Q: The target is bacterial large ribosomal subunit protein bL27.

Target sequence: MGRKKQGNGRDSNPKRRGVKVFDGQIVKPGNIIIRQKGTHFVPGPGTYMGSDCTIHAAREGMVVFSTTKGKKLISVVSPTTA

Starting minibinder: PSVEDITKEVFAMNQEAARSMSRDEFQAYLMNRAVRALKRNFGRPPSPAEIVEADRLLEEYLAAPRAAIAEYRRRQ

This is the structural model for those sequences.
């Protein structure tokens, strides 16, 4: 606790920031891909950003992480349709 | 207004932003705008089904030829 709220035993809640799915993982609409405080990751095709900067899947598909102009882009690509 | 009506208007009203971003960035930009517009018009967050519909529509509109995009603009 020396650095204020560095309570090792009290921050076990799902409010933690970070990536919630792996690159290449299949997600469904509404699934959280990443929780973030700012816009470190920007939404790409198949995703959208909520009011808390959380990026959600907008479609069922595979999560793709890429980098564009120094920003990390998150997209959800649909499985190839026949 | 339906999800389709709102999404179509978002697509039509935000075409100038395409000049400053890639196709992928533009698609996500439109989706963000569509979600906000749905929330505003419905007075609640859009459901997963509504989000899926908006995403599908924007994907379809962006795949359309340039002539089809111009047609959407004339209908405003």
């Amino acid at each position: 606790m020396g650095r204020k709220k560095q309570g090792n035993g009290r921050d076990s809640n799902p409010k933690r920031r970070g990536v919630k799915v792996f690159d290449g993982q299949i997600v469904k609409p509404g699934n959280i891909i990443i929780r973030q405080k700012g816009t470190h990751f920007v939404p790409g095709p198949g995703t959208y950003m909520g009011s808390d900067c959380t990026i959600h899947a907008a479609r069922e598909g595979m999560v793709v992480f890429s980098t564009t102009k120094g920003k990390k882009l998150i997209s959800v690509v649909s499985p190839t349709t026949a | 207004p339906s999800v389709e009506d709102i999404t179509k208007e978002v697509f039509a009203m935000n075409q100038e932003a395409a000049r400053s971003m890639s196709r992928d960035e533009f698609q996500a930009y439109l989706m963000n705008r569509a979600v906000r517009a749905l929330k505003r018009n419905f007075g609640r967050p859009p459901s997963p089904a509504e989000i899926v519909e908006a995403d599908r529509l924007l994907e379809e509109y962006l795949a359309a030829p340039r002539a089809a995009i111009a047609e959407y603009r004339r209908r405003q």

Every structure and binding outcome here is computed, not measured.

Binder A28 rests against target P43 and G44, while binder D55 touches target A58 and forms a salt bridge with R59. True or false: A28H+D55F would cost some binding.

A: True, a large loss is predicted. No reliable bound arrangement emerges, and the two substitutions' effects cannot be separated. The starting design remains the baseline, which changes only when a design outranks it.

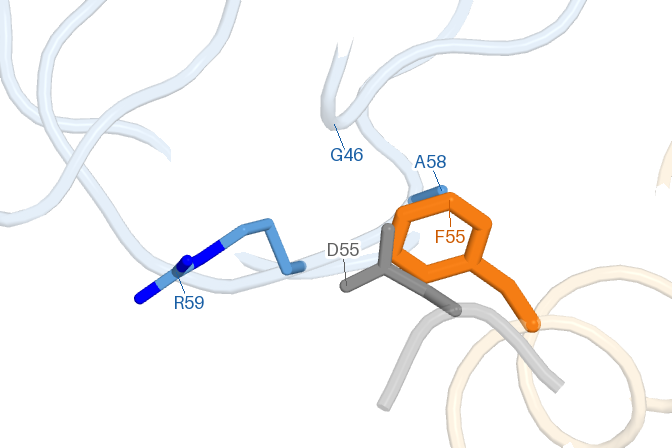
D55F beside target G46, A58 and R59, with the old side chain gray, the new one orange and target residues blue. Here and below, any dashes link polar atoms that lie close in one sampled model; only those that persist from model to model count as bonds in the text.

Q: Binder M31 lies against target Y48, and binder D55 pairs with target R59. What is the expected outcome of M31V+D55E?

A: Binding is likely much impaired relative to the baseline. The binder cannot be placed with confidence, so no contacts explain why.

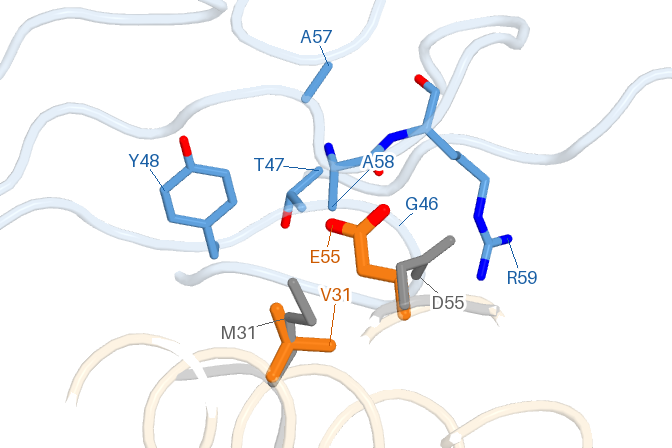
M31V+D55E overlaid on the baseline's pose, near target Y48, A58 and R59.

Q: Binder D24 touches target P45. What happens to binding with D24I?

A: Predicted binding stays about level. I24 meets target L73 instead, and binder A28 loses touch with target G44, perhaps an even trade. The baseline keeps D24.

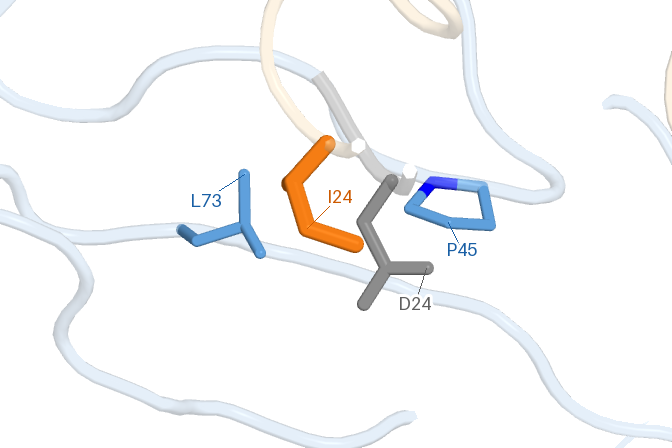
D24I with target P45 and L73.

Q: Binder N32 hydrogen-bonds to the backbone of target M49. Does N32L cost us anything?

A: Yes, predicted binding drops. L32 makes no lasting target contact. Its side chain cannot hydrogen-bond, which probably explains the loss.

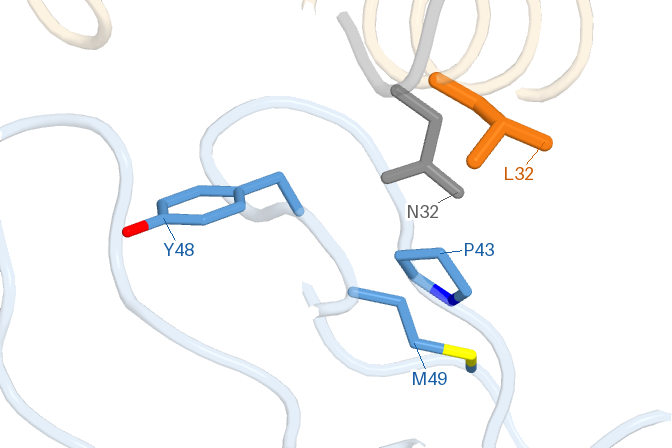
N32L with target P43, Y48 and M49.

Q: D55G removes the binder side chain that meets target A58 and R59. Is it beneficial, detrimental or neutral?

A: Strongly detrimental in the prediction, with no dependable placement of the binder. Glycine gives up the salt bridge and may also loosen the binder's third helix.

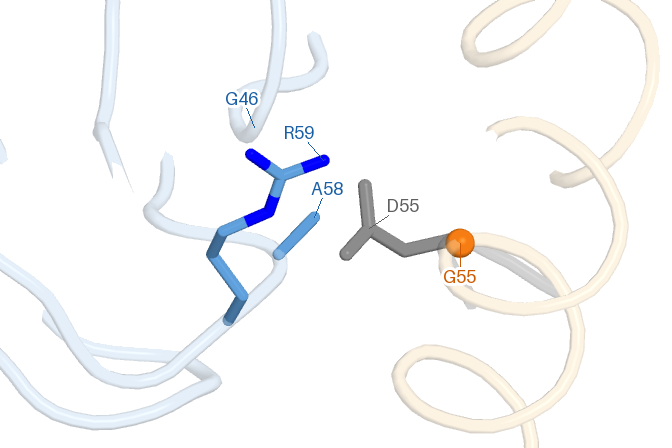
D55G overlaid on the baseline's pose, near target G46, A58 and R59.

Q: D55E alone keeps the negative charge that pairs with target R59. Would it count as affinity-maturing?

A: No, predicted affinity erodes sharply, and the binding mode becomes uncertain. Glutamate is one methylene longer than aspartate, which suggests that this site depends on reach as well as charge.

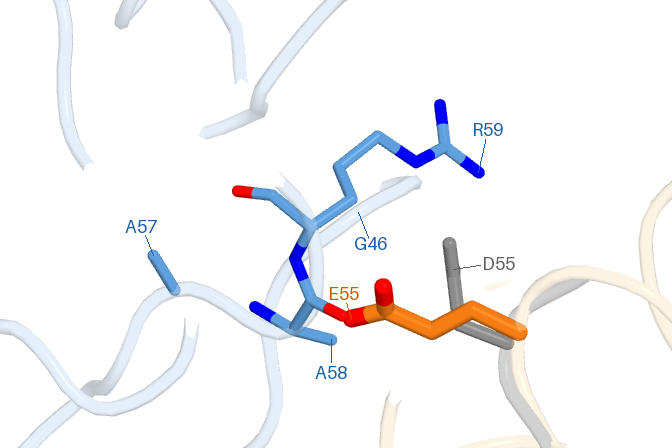
D55E overlaid on the baseline's pose, near target A57, A58 and R59.

Q: Binder A28 contacts target P43 and G44, and binder E59 forms a salt bridge with target R59. True or false: A28T+E59W would cost binding.

A: True, modelled binding falls steeply, leaving no convincing complex. Branched threonine may crowd the target loop, and tryptophan cannot form the salt bridge, but either or both could be responsible.

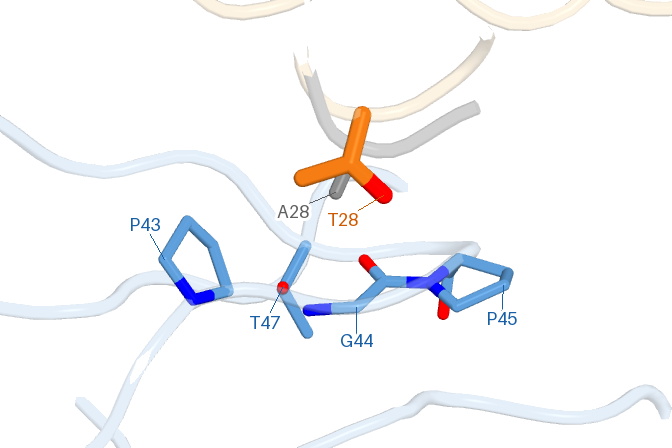
A28T with target P43, G44, P45 and T47.

Q: A28G removes the binder methyl group that meets target P43 and G44. How is it expected to compare with the baseline?

A: Binding is likely improved. G28 only grazes target P43, G44, P45 and T47. Glycine usually destabilizes a helix, but here it may let the binder's second helix settle more comfortably against the loop. This design becomes the baseline.

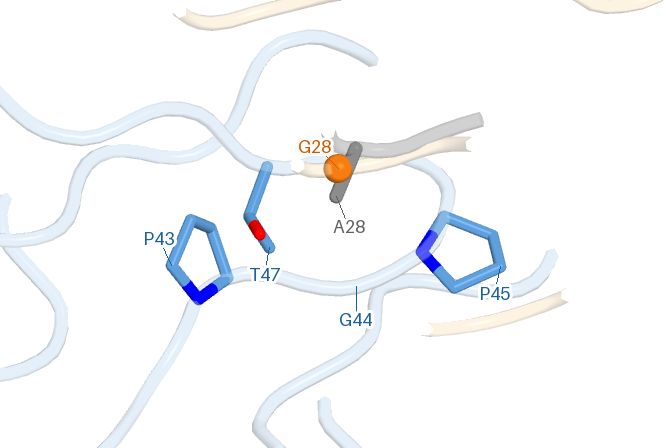
A28G with target P43, G44, P45 and T47.

Q: Binder D24 touches target P45, and binder M31 touches target Y48. What happens with D24G+M31F?

A: Predicted binding decreases greatly, and no clear docking position remains. A rigid phenyl ring may fit against target Y48 less well than flexible methionine, or another glycine may weaken the helix.

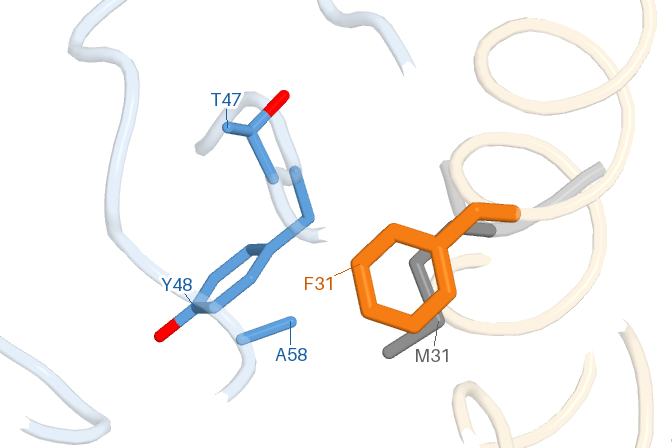
M31F with target T47, Y48 and A58.

Q: Binder G28 lightly brushes target P43, G44, P45 and T47. Does G28I cost anything?

A: Yes, a great deal of predicted binding. I28 presses against target P43, G44 and P45, while binder Q27 loses its contact with P45. The bulk probably props the helix away from the loop, so G28 stays.

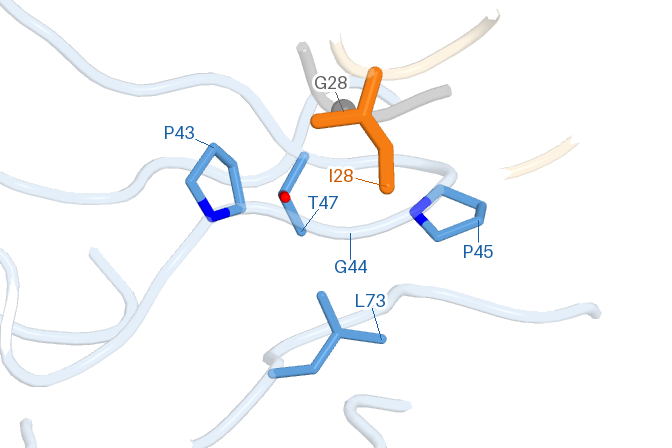
G28I with target P43, G44, P45, T47 and L73.

Q: Binder D55 still meets target A58 and R59. Which label fits D55F alone: beneficial, detrimental or neutral?

A: Detrimental, by a wide computed margin. F55 lies against target G46 and R59, and binder M31 gains contact with target A58. However, binder positions 55 and 59 both lose their salt bridges to target R59, and the new packing apparently cannot compensate.

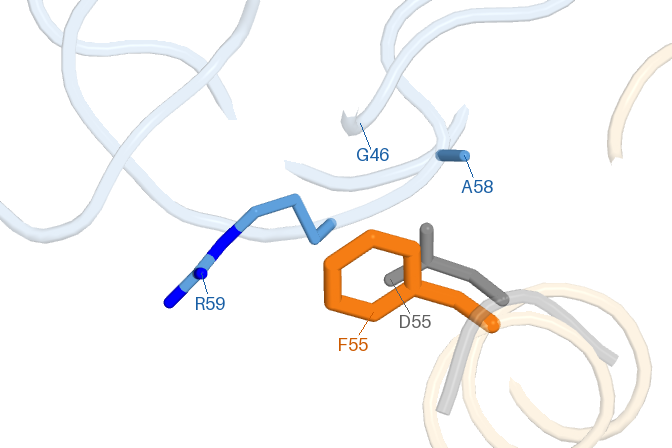
D55F with target G46, A58 and R59.

Q: Binder N32 touches target M49 and hydrogen-bonds to its backbone, while binder D55 pairs with target R59. Would N32W+D55Y mature affinity?

A: No, expected affinity is far lower. W32 still touches target M49, and Y55 meets target G46, A58 and R59. The hydrogen bond and position 55's salt bridge are gone, though, and either loss could contribute.

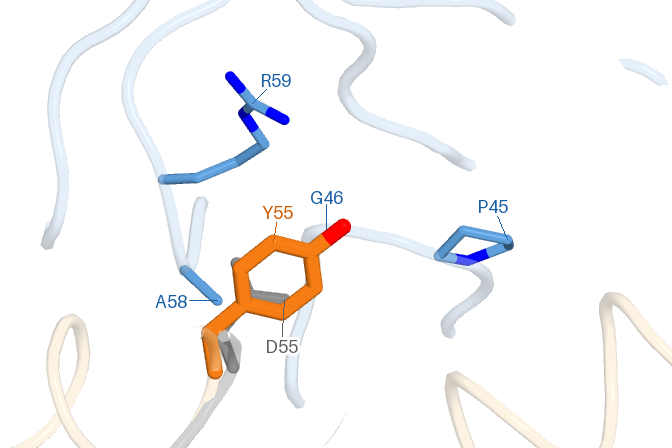
D55Y with target P45, G46, A58 and R59.

Q: Binder M31 leans on target Y48, and binder D55 on target A58 and R59. True or false: M31D+D55S would cost binding.

A: True, the predicted loss is severe, with no trustworthy bound structure. Aspartate puts a charge at a hydrophobic contact, and serine removes one beside an arginine. Both are plausible causes.

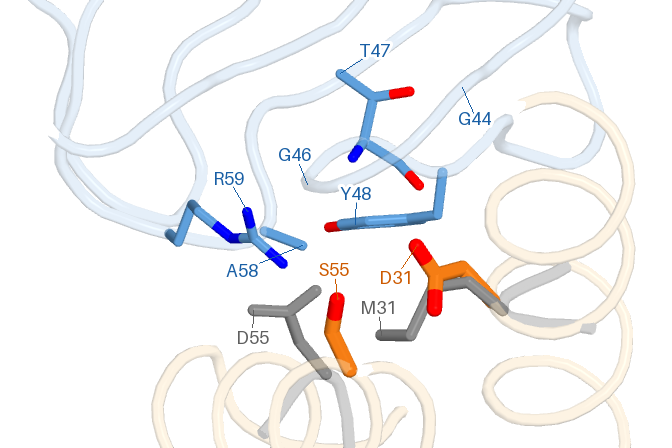
M31D+D55S overlaid on the baseline's pose, near target Y48, A58 and R59.

Q: Binder I51 nestles against target Y48 and A58, near the salt bridge from binder D55 to target R59. What is expected of I51M+D55W?

A: Binding is likely far weaker than the baseline's, and the binder's position is unresolved. Losing D55 could be enough to explain this, so it says little about I51M.

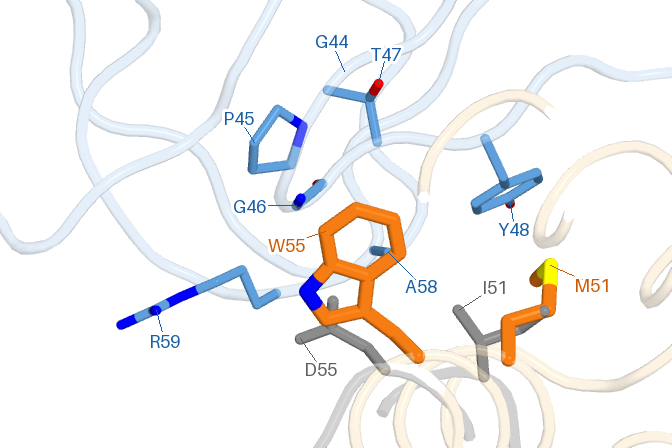
I51M+D55W with target G46, Y48, A58 and R59.

Q: Binder N32 hydrogen-bonds to target M49, while binder P48 has no consistent target contact. What happens with N32T+P48H?

A: Predicted binding increases. T32 keeps both the backbone hydrogen bond and the packing with target M49, H48 reaches target P29 and G30, and binder M31 adds contact with target A58. The interface seems to widen while keeping its polar anchor, though neither substitution can be credited alone. Both enter the baseline.

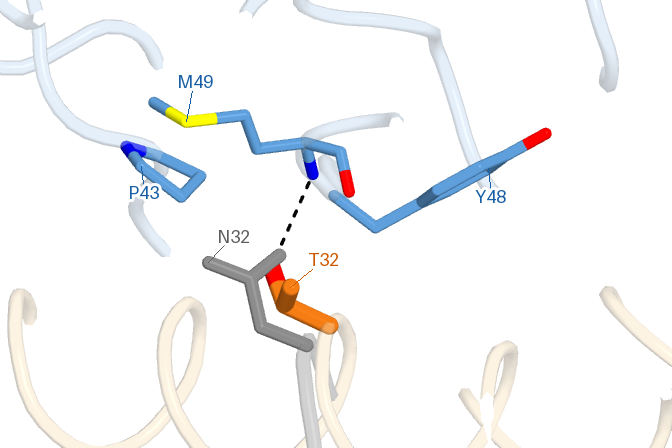
N32T with target P43, Y48 and M49.

Q: Binder A17, in the first helix, makes no regular contact with the target. Does A17E cost us anything?

A: Yes, modelled binding declines. E17 does not engage the target either, and binder E59 gains packing against target R59. These contacts do not explain the decline, and A17 stays.

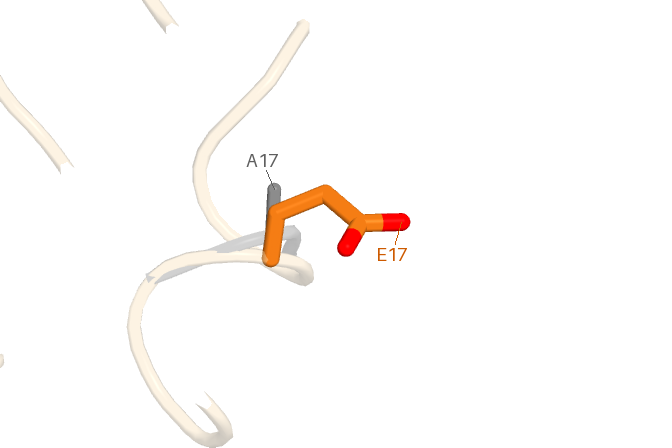
A17E, with no target residue close enough to draw.

Q: Binder E60, in the third helix, also lacks a stable target contact. Is E60R beneficial, detrimental or neutral?

A: Beneficial in the prediction, so it joins the baseline. R60 makes no persistent target contact that would explain the gain. The charge reversal might act within the binder or at longer range.

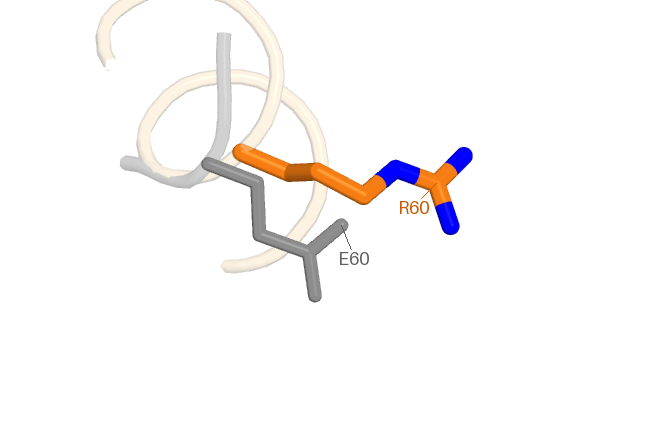
E60R, with no target residue close enough to draw.

Q: Which design ranks highest overall?

A: The one carrying A28G+N32T+P48H+E60R, which is predicted to bind far better than the start, with a confidently modelled interface.

Its sequence: PSVEDITKEVFAMNQEAARSMSRDEFQGYLMTRAVRALKRNFGRPPSHAEIVEADRLLERYLAAPRAAIAEYRRRQ

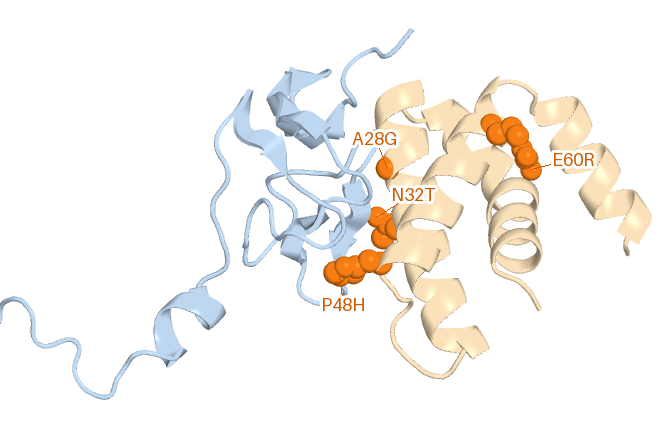
The final complex, with the target pale blue, the binder pale orange and side chains that differ from the start as orange spheres.

Q: What does this target want from a binder?

A: The predictions favor an interface carried by the binder's second and third helices. The clearest preference is aspartate at binder position 55, pairing with target R59 alongside binder E59. They also favor glycine at 28, against the target loop from P43 to P45, and a compact hydrogen-bonding side chain at 32, threonine or asparagine, facing the backbone of target M49.

Around these, the best model has hydrophobic binder M31, V35 and I51 on target Y48, and binder H48 and V52 on target P29. Binder D24 and Q27 touch target P45, and binder E25 forms a salt bridge with target K71, though most of these supporting positions are never varied alone. Away from the contacts, arginine is favored over glutamate at binder position 60.

The predictions disfavor bulk at binder position 28, losing the hydrogen bond at 32, glutamate at 17, and replacing D55, even with a longer side chain of the same charge.